The target was a bacterial mechanosensitive ion channel.

Target sequence: MSHRRLKETIGVRYNDFGVVEPIVADIRAMLATHDGIDTTQTLIVNFNAFVPSSLDIMVYTFTKTTVWVTFHEIKQDVLLRIGRIVESHGAEIAFPTQTVYLAQPEEPPEAMRPAAAPPAAR

Starting nanobody, numbered sequentially along the chain: QVQLVESGGGLVQAGGSLRLSCAASGITIKYLALAWYRQDPGKQRALVARIYPSGSTKYDDSVKGRFTISRDNAKNTVHLQMNSLKPEDTAVYYCNAYDYAKDRDYWGQGTQVTVSS

Folding the sequences together gives this model.
């Protein structure tokens, strides 16, 4: 109880699978030198789950402070740096997705539907 | 207190090779993202290559397949192997180190690379 636990799940897109391992390693390297993190305590950063819309990375570490307000300042700072690491690899934080197939029972299906609009910015 | 010192620049004929080196002092590079940037007169610095603490790399499209960035954490150095050099590669090259934990950049003073036709 002398330290506050920071436990977060960071979800990246399935399209970013190829960079999950270096993202994990870079987050671990960042935490190992972060002034607000107590590196004498447990520090875990691992790819942890395939979930419906994301590849989940578990972050588990402790802050040096026990002060509630200071803990949240450190947590925000850590989360922002994790975001930079994800972005630096060309990856993105995942958002809920679904695939929709459009078919009507009384119309013959055409071949797989082409994109309906010009390419949008990615 | 922190210093990055580039070396290995110079004049080379097109098609030739150079190896740039950057020695860091006052900081250990193990946890840093390291990069080489180039600067043309009157222009902004542009990323050429980056190597992450993980060892993962990224390259500008114009140098892919010709340049290789590497790090030696034991010697506290980063290198850029520049092969198949073109006159368009002529620029001042800067070593950069970024500390994610402190959100801080360190820059070297630059080394001139000149590629003649």
């Amino acid at each position: 109880m002398s330290h506050r636990r920071l436990k977060e799940t960071i979800g990246v897109r399935y399209n970013d699978f190829g960079v999950v391992e270096p993202i994990v390693a870079d987050i671990r390297a960042m935490l190992a030198t972060h002034d607000g993190i107590d590196t004498t305590q447990t520090l875990i950063v691992n790819f942890n789950a395939f979930v419906p819309s994301s590849l989940d990375i578990m972050v588990y570490t402790f802050t040096k402070t026990t002060v509630w307000v200071t803990f949240h300042e450190i947590k925000q700072d850590v989360l922002l740096r994790i975001g930079r690491i994800v972005e630096s690899h060309g990856a993105e934080i995942a958002f809920p997705t679904q695939t929709v197939y459009l078919a009507q029972p009384e119309e013959p299906p055409e071949a797989m539907r082409p994109a309906a609009a010009p390419p949008a910015a990615r | 207190q922190v210093q990055l010192v580039e070396s290995g620049g110079g004049l080379v004929q097109a098609g030739g090779s150079l190896r740039l080196s950057c020695a860091a002092s006052g900081i250990t590079i193990k946890y840093l993202a390291l990069a080489w940037y180039r600067q043309d007169p009157g222009k902004q610095r542009a990323l050429v290559a980056r190597i992450y603490p993980s060892g993962s790399t990224k390259y500008d499209d114009s140098v892919k397949g010709r340049f290789t960035i590497s790090r030696d954490n034991a010697k506290n150095t980063v290198h850029l192997q520049m092969n198949s050099l073109k006159p368009e590669d002529t620029a001042v090259y800067y070593c950069n180190a970024y500390d994610y934990a402190k959100d801080r950049d360190y820059w070297g003073q630059g080394t001139q690379v000149t590629v003649s036709s």

All structures and changes in binding described here are computational predictions, not laboratory measurements.

## Candidate 1: Lys102 to Tyr

Mutating Lys102 to Tyr in the binder's CDR3 was expected to hurt binding badly compared with the starting design. The lysine had formed a salt bridge with Asp35 in a target loop. Tyrosine can donate a hydrogen bond but has no positive charge, so losing that pairing was a plausible cause. The variant could not be placed on the target with confidence, and the starting design remained the running best.

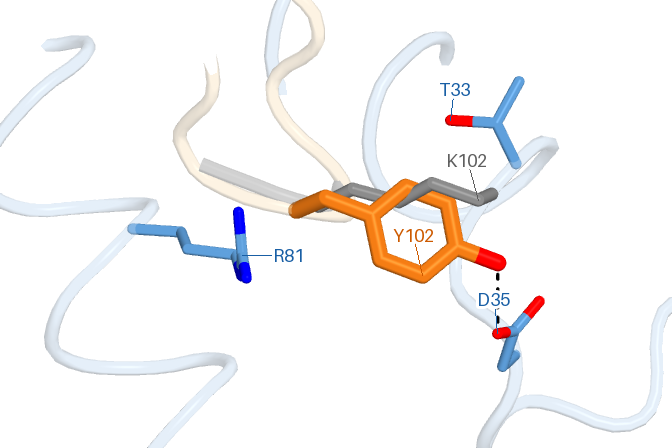
Lys102 to Tyr, with the old side chain in gray, the new one in orange, and target residues Thr33, Asp35 and Arg81 in blue. In every panel, a dashed line is a polar contact in that particular model; the text counts only contacts that most of the models share.

## Candidate 2: Lys58 to Phe

Lys58 to Phe, in CDR2, underperformed the running best in silico by a wide margin. Lys58 had rested against the target's His89 and hydrogen-bonded to the backbone of Ser88 and His89, at the end of a helix. Exposed carbonyls at a helix end suit a lysine amino group, whereas a phenyl ring cannot hydrogen-bond to them. That may explain the loss, although no reliable pose emerged for the variant.

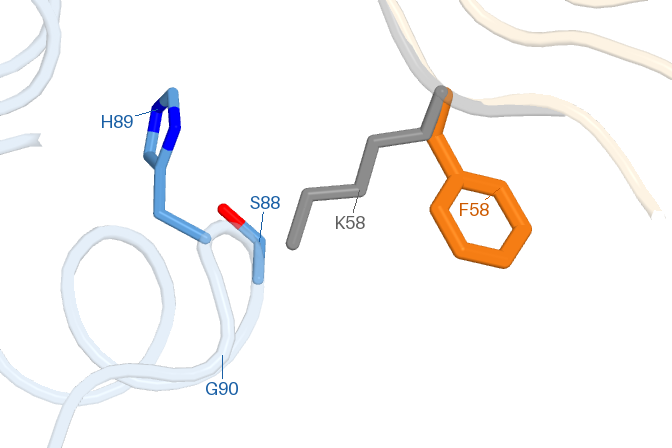
Lys58 to Phe, overlaid on the earlier design's pose, with target residues Ser88, His89 and Gly90.

## Candidate 3: Tyr98 to Phe

With Tyr98 mutated to Phe in CDR3, the nanobody was expected to be a weaker binder. Tyr98 had only grazed the target's Arg84, and the variant's placement was uncertain, so the contacts did not explain the result. The mutation removed just a hydroxyl group, which may have helped hold the loop in shape.

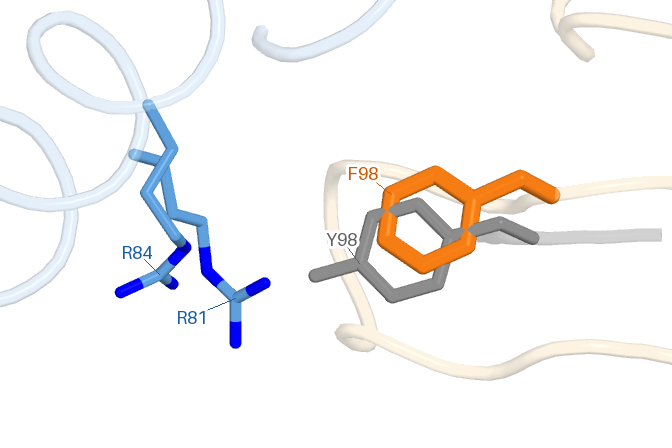
Tyr98 to Phe, shown with Arg81 and Arg84 of the target.

## Candidate 4: Tyr31 to Thr

In CDR1, Tyr31 to Thr underperformed in silico. The tyrosine had lain across Ala29, Ala32 and Thr33 on a target helix. Such small side chains leave a fairly flat surface that an aromatic ring can cover well. Threonine was probably too short to do the same, though there was no dependable model of its contacts.

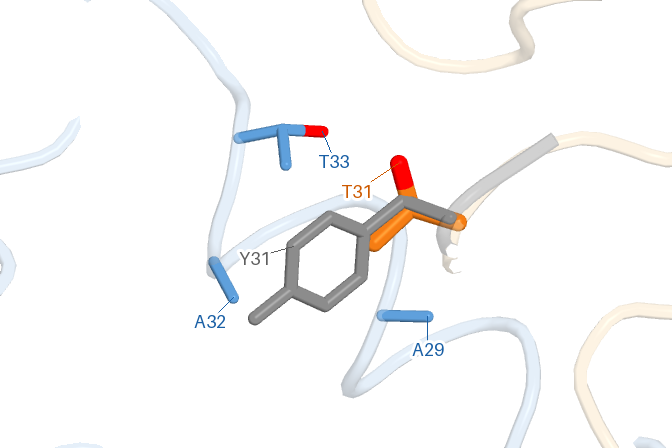
Tyr31 to Thr beside target residues Ala29, Ala32 and Thr33.

## Candidate 5: Asp99 to Leu

The CDR3 mutation Asp99 to Leu was expected to hurt. Asp99 had no consistent target contact in the running best, and the leucine variant had no well-defined pose, so no lost interaction accounted for this. One possibility was that the loop needed a small polar side chain here and accommodated a hydrophobic one poorly.

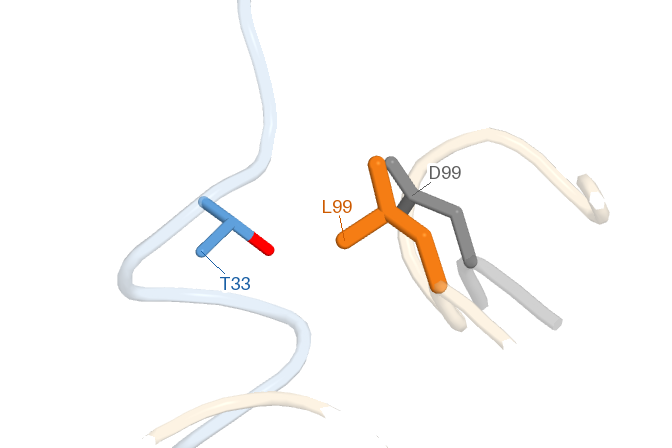
Asp99 to Leu, shown with the target's Thr33.

## Candidate 6: Tyr98 to Asp

Changing the binder's Tyr98 to Asp gave a candidate that underperformed the running best in silico. A carboxylate might seem a good partner for the target's Arg84, which the tyrosine had brushed, but no trustworthy pose supported a salt bridge. Together with the Phe result, this suggested that both the ring and the hydroxyl of Tyr98 were useful, perhaps within the nanobody itself.

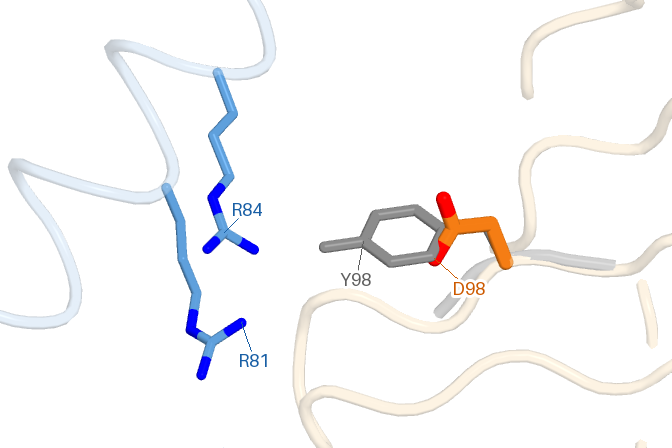
Tyr98 to Asp, overlaid on the earlier design's pose, with target residues Arg81 and Arg84.

## Candidate 7: Asp99 to Phe

The candidate carrying Asp99 to Phe was expected to be a weaker binder. As with leucine, the contacts offered no explanation: the aspartate had no steady partner on the target, and the new complex was poorly defined. An aliphatic and an aromatic replacement had now both lost ground, pointing to a preference for polarity or charge at this position.

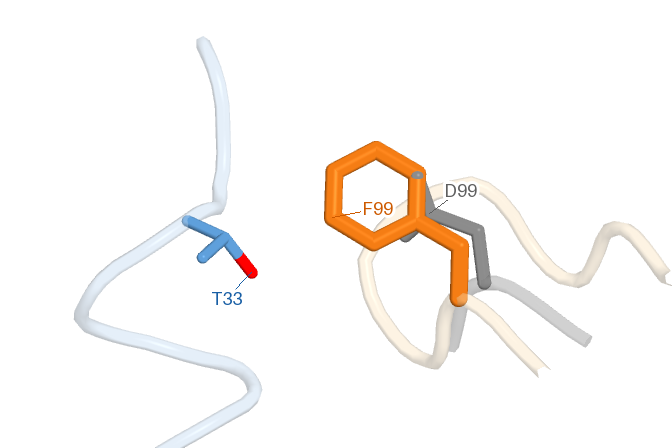
Asp99 to Phe, with target residue Thr33.

## Candidate 8: Tyr31 to Ile

Tyr31 to Ile in CDR1 was expected to hurt severely. It removed the ring that had covered the target's Ala29, Ala32 and Thr33, and left no convincing bound arrangement. Hydrophobicity alone was apparently not enough for this patch. Isoleucine and threonine both branch close to the backbone, and both lack the reach and flat face of tyrosine.

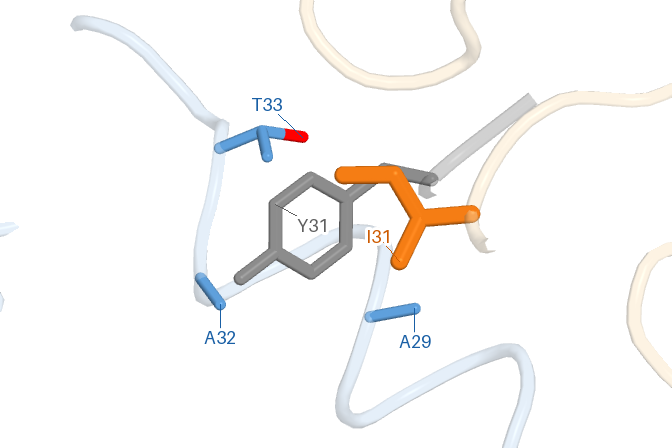
Tyr31 to Ile, with Ala29, Ala32 and Thr33 of the target.

## Candidate 9: Tyr52 to Thr

Tyr52 to Thr, in CDR2, underperformed in silico, leaving the starting design as the running best. Tyr52 had leaned on the target's Ser88 and His89 and hydrogen-bonded to the Ser88 backbone. The variant's contacts could not be read reliably, but a short, branched side chain probably gave up those interactions without supplying others.

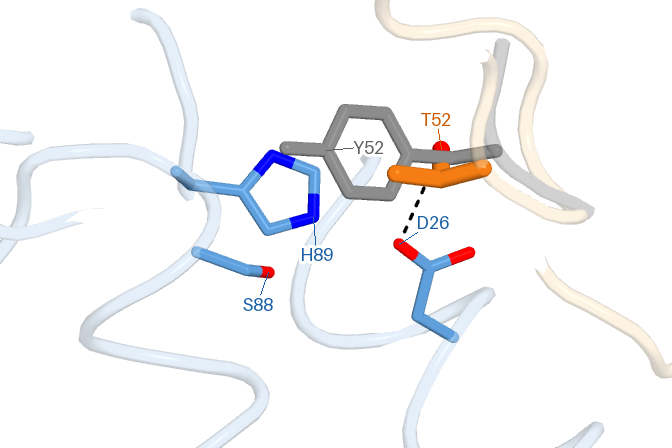
Tyr52 to Thr among target residues Asp26, Ser88 and His89.

## Candidate 10: Ala101 to Gly

Ala101 to Gly, in CDR3, outperformed the starting design in silico and became the running best. Ala101 had sat against the target's Thr33 and His34, with a hydrogen bond from its backbone to Arg81. The glycine backbone bonded to Thr33 instead.

The effects spread across the interface. The binder's Asp99 gained a hydrogen bond to the target's Thr33, and its Tyr100 gained both packing and a hydrogen bond with the target's Asp26. In CDR2, Tyr52 lost its contacts with the target's Ser88, and Ser54 lost its backbone hydrogen bond to Asp26. Removing a methyl group and freeing the backbone may have let CDR3 settle more comfortably, outweighing those losses.

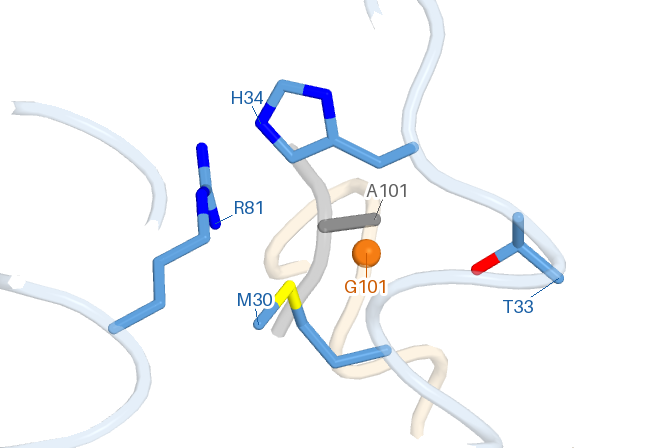
Ala101 to Gly, with target residues Met30, Thr33, His34 and Arg81.

## Candidate 11: Ser56 to Ala

Added to the Gly101 design, Ser56 to Ala in CDR2 was expected to make little difference and was not carried forward. Serine and alanine each made only glancing contact with the target's Pro22. The hydroxyl therefore seemed to contribute little at this edge of the interface.

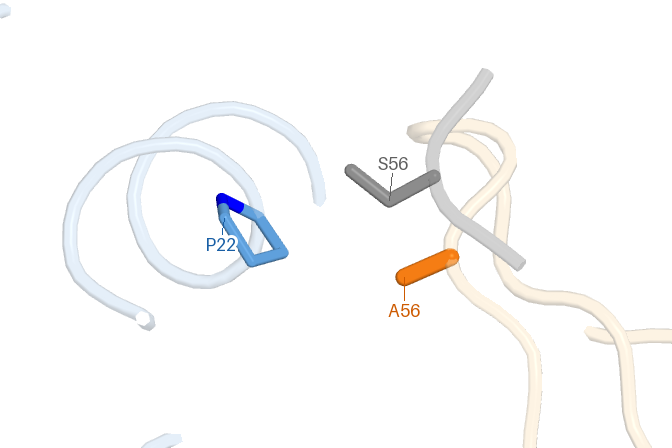
Ser56 to Ala near the target's Pro22.

## Candidate 12: Pro53 to Gly

Mutating Pro53 to Gly in CDR2 was expected to give a much weaker binder. In the running best, the proline had packed against the target's Ala29, while the glycine variant could not be positioned with any certainty. Proline restricts the backbone and offers a small nonpolar surface. Glycine does neither, so the mutation may have cost both a contact and the shape of the loop.

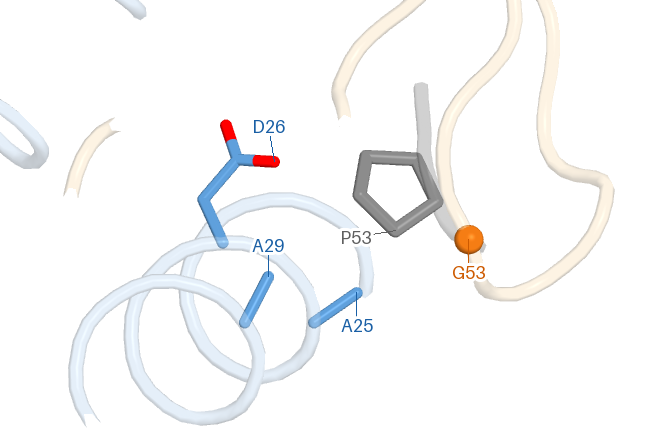
Pro53 to Gly, shown with target residues Ala25, Asp26 and Ala29.

## Candidate 13: Gly101 to Trp

Gly101 to Trp in CDR3 underperformed heavily in silico. The glycine backbone had come close enough to hydrogen-bond to the target's Thr33, but with tryptophan no credible pose was found. Since even alanine had fared worse than glycine, the large indole most likely had no room against this part of the target.

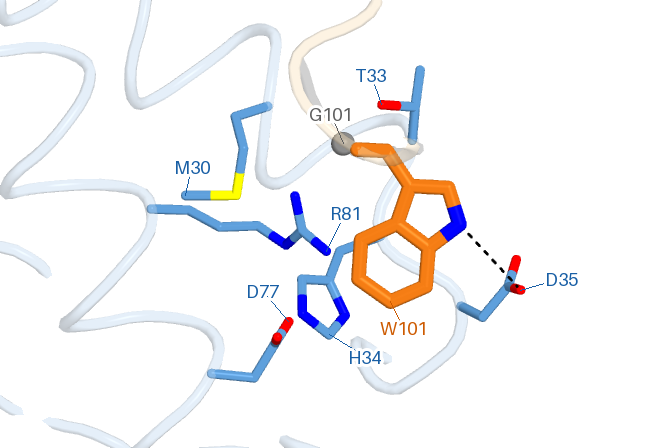
Gly101 to Trp, with target residues Met30, Thr33, His34, Asp35, Asp77 and Arg81.

## Candidate 14: Ser54 to Leu

The CDR2 mutation Ser54 to Leu was expected to hurt a great deal. In the running best, Ser54 had only skimmed the target's Pro22 and Ala25, too little contact to explain so large a drop, and the variant's pose was unreliable. Leucine may have crowded the target helix. Its side chain also could not form the hydrogen bond to the target's Asp26 that serine had made in the starting design.

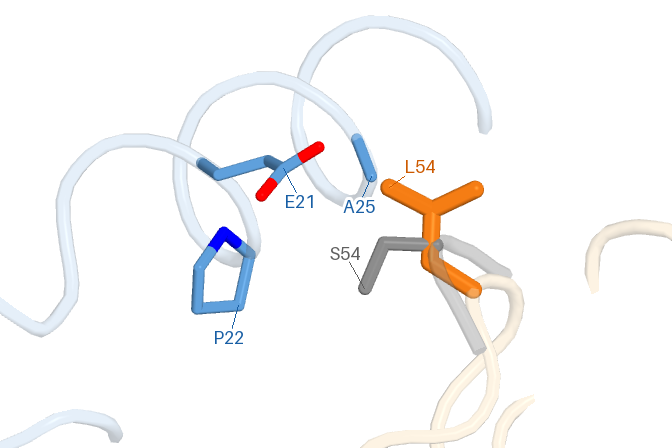
Ser54 to Leu beside Glu21, Pro22 and Ala25 of the target.

## Candidate 15: Tyr52 to Met

With Tyr52 mutated to Met in CDR2, the nanobody was expected to be a much stronger binder, and Met52 joined Gly101 in the running best. The tyrosine had been resting on the target's His89, whereas methionine lay against Asp26. The binder's Arg50 gained a hydrogen bond to the backbone of the target's Ser88, and its Ser54 bonded to Asp26 through both backbone and side chain. In exchange, CDR3 lost the contacts of Tyr100 with Asp26 and the hydrogen bond from Gly101 to Thr33.

Methionine is long, unbranched and flexible, so it may have filled this space while letting neighboring polar groups reach their partners. That would also fit the poor showing of the shorter threonine, although threonine was tested before Gly101 was present.

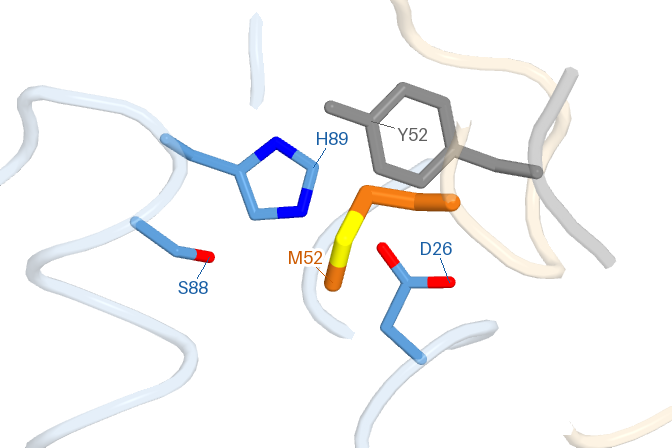
Tyr52 to Met, with target residues Asp26, Ser88 and His89.

## Candidate 16: Gly101 to Asn

Gly101 to Asn in CDR3 greatly underperformed the new running best in silico. The glycine had been in light contact with the target's Met30, Thr33, His34 and Arg81, and the asparagine variant had no clear placement. Alanine, tryptophan and asparagine differ widely in chemistry, yet all trailed glycine. This suggested a tight space, a need for glycine's backbone freedom, or both.

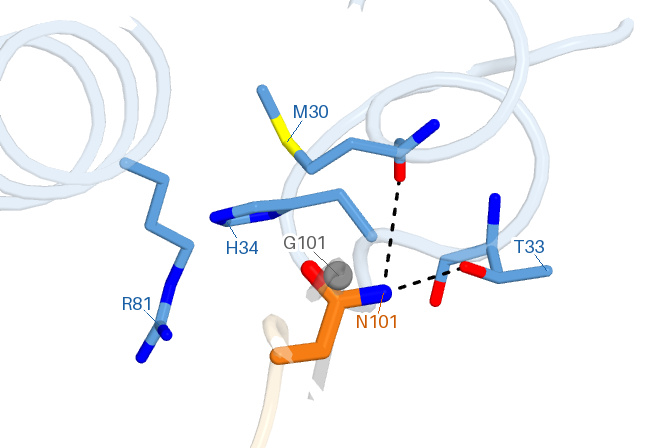
Gly101 to Asn among the target's Met30, Thr33, His34 and Arg81.

## Candidate 17: Asp103 to Tyr

Asp103 to Tyr, in CDR3, was expected to hurt and was not kept. Asp103 had formed a salt bridge with the target's Arg84. Tyrosine instead lay against Arg81 and Arg84 and hydrogen-bonded to Arg84. Elsewhere, the binder's Lys102 gained packing against the target's Thr33, while its Tyr100 lost packing against Arg84. The new contacts apparently did not compensate for that loss and for the missing negative charge beside the arginines.

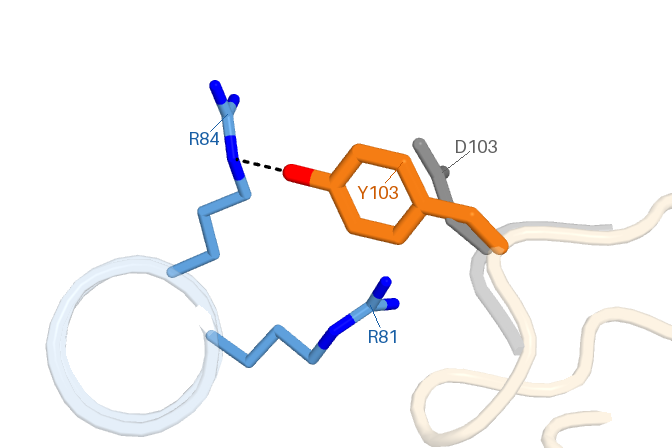
Asp103 to Tyr, with target residues Arg81 and Arg84.

## The best design and what the predictions favored

The best design carried Tyr52 to Met and Ala101 to Gly. It had a confidently predicted interface and far outperformed the starting nanobody in silico.

Final sequence: QVQLVESGGGLVQAGGSLRLSCAASGITIKYLALAWYRQDPGKQRALVARIMPSGSTKYDDSVKGRFTISRDNAKNTVHLQMNSLKPEDTAVYYCNAYDYGKDRDYWGQGTQVTVSS

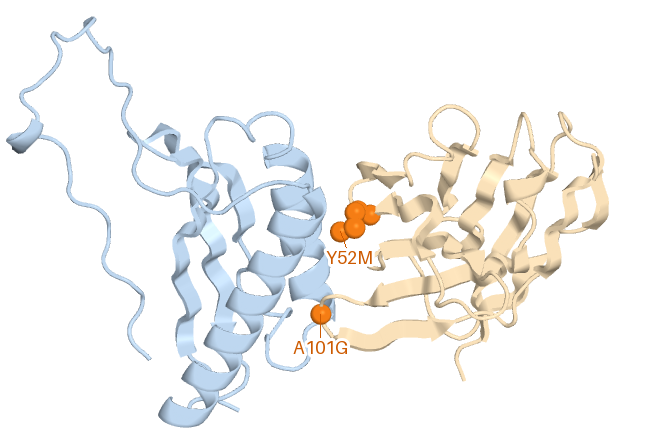
The whole final complex, with the target in pale blue, the binder in pale orange, and the mutated positions Met52 and Gly101 as orange spheres.

In CDR3, the predictions favored complementary charges, with the binder's Lys102 facing the target's Asp35 and its Asp103 facing Arg84. Tyrosine was a poorer choice at both. They also favored glycine at position 101, tyrosine at 98, and aspartate at 99, which ended up hydrogen-bonded to the target's Thr33. The binder's Tyr100 covered the target's Met30, Arg84 and Ile85 and bonded to Arg81 through its backbone, though no mutation tested its importance.

In CDR1, the preferred residue was Tyr31, with its broad ring over the target's Ala29, Ala32 and Thr33. CDR2 did best with flexible Met52, rigid Pro53 and small, polar Ser54 along the target helix bearing Asp26 and Ala29. Basic binder residues supplied hydrogen bonds to the target backbone around Ser88: Lys58 in the starting design and Arg50 in the final one.

The predictions argued against Thr or Ile at binder position 31, Thr at 52, Gly at 53, bulky hydrophobic residues at 54, 58 or 99, and every side chain tried at 101. Overall, they favored keeping the charge pairs and the flat aromatic contact while trimming bulk at positions 52 and 101.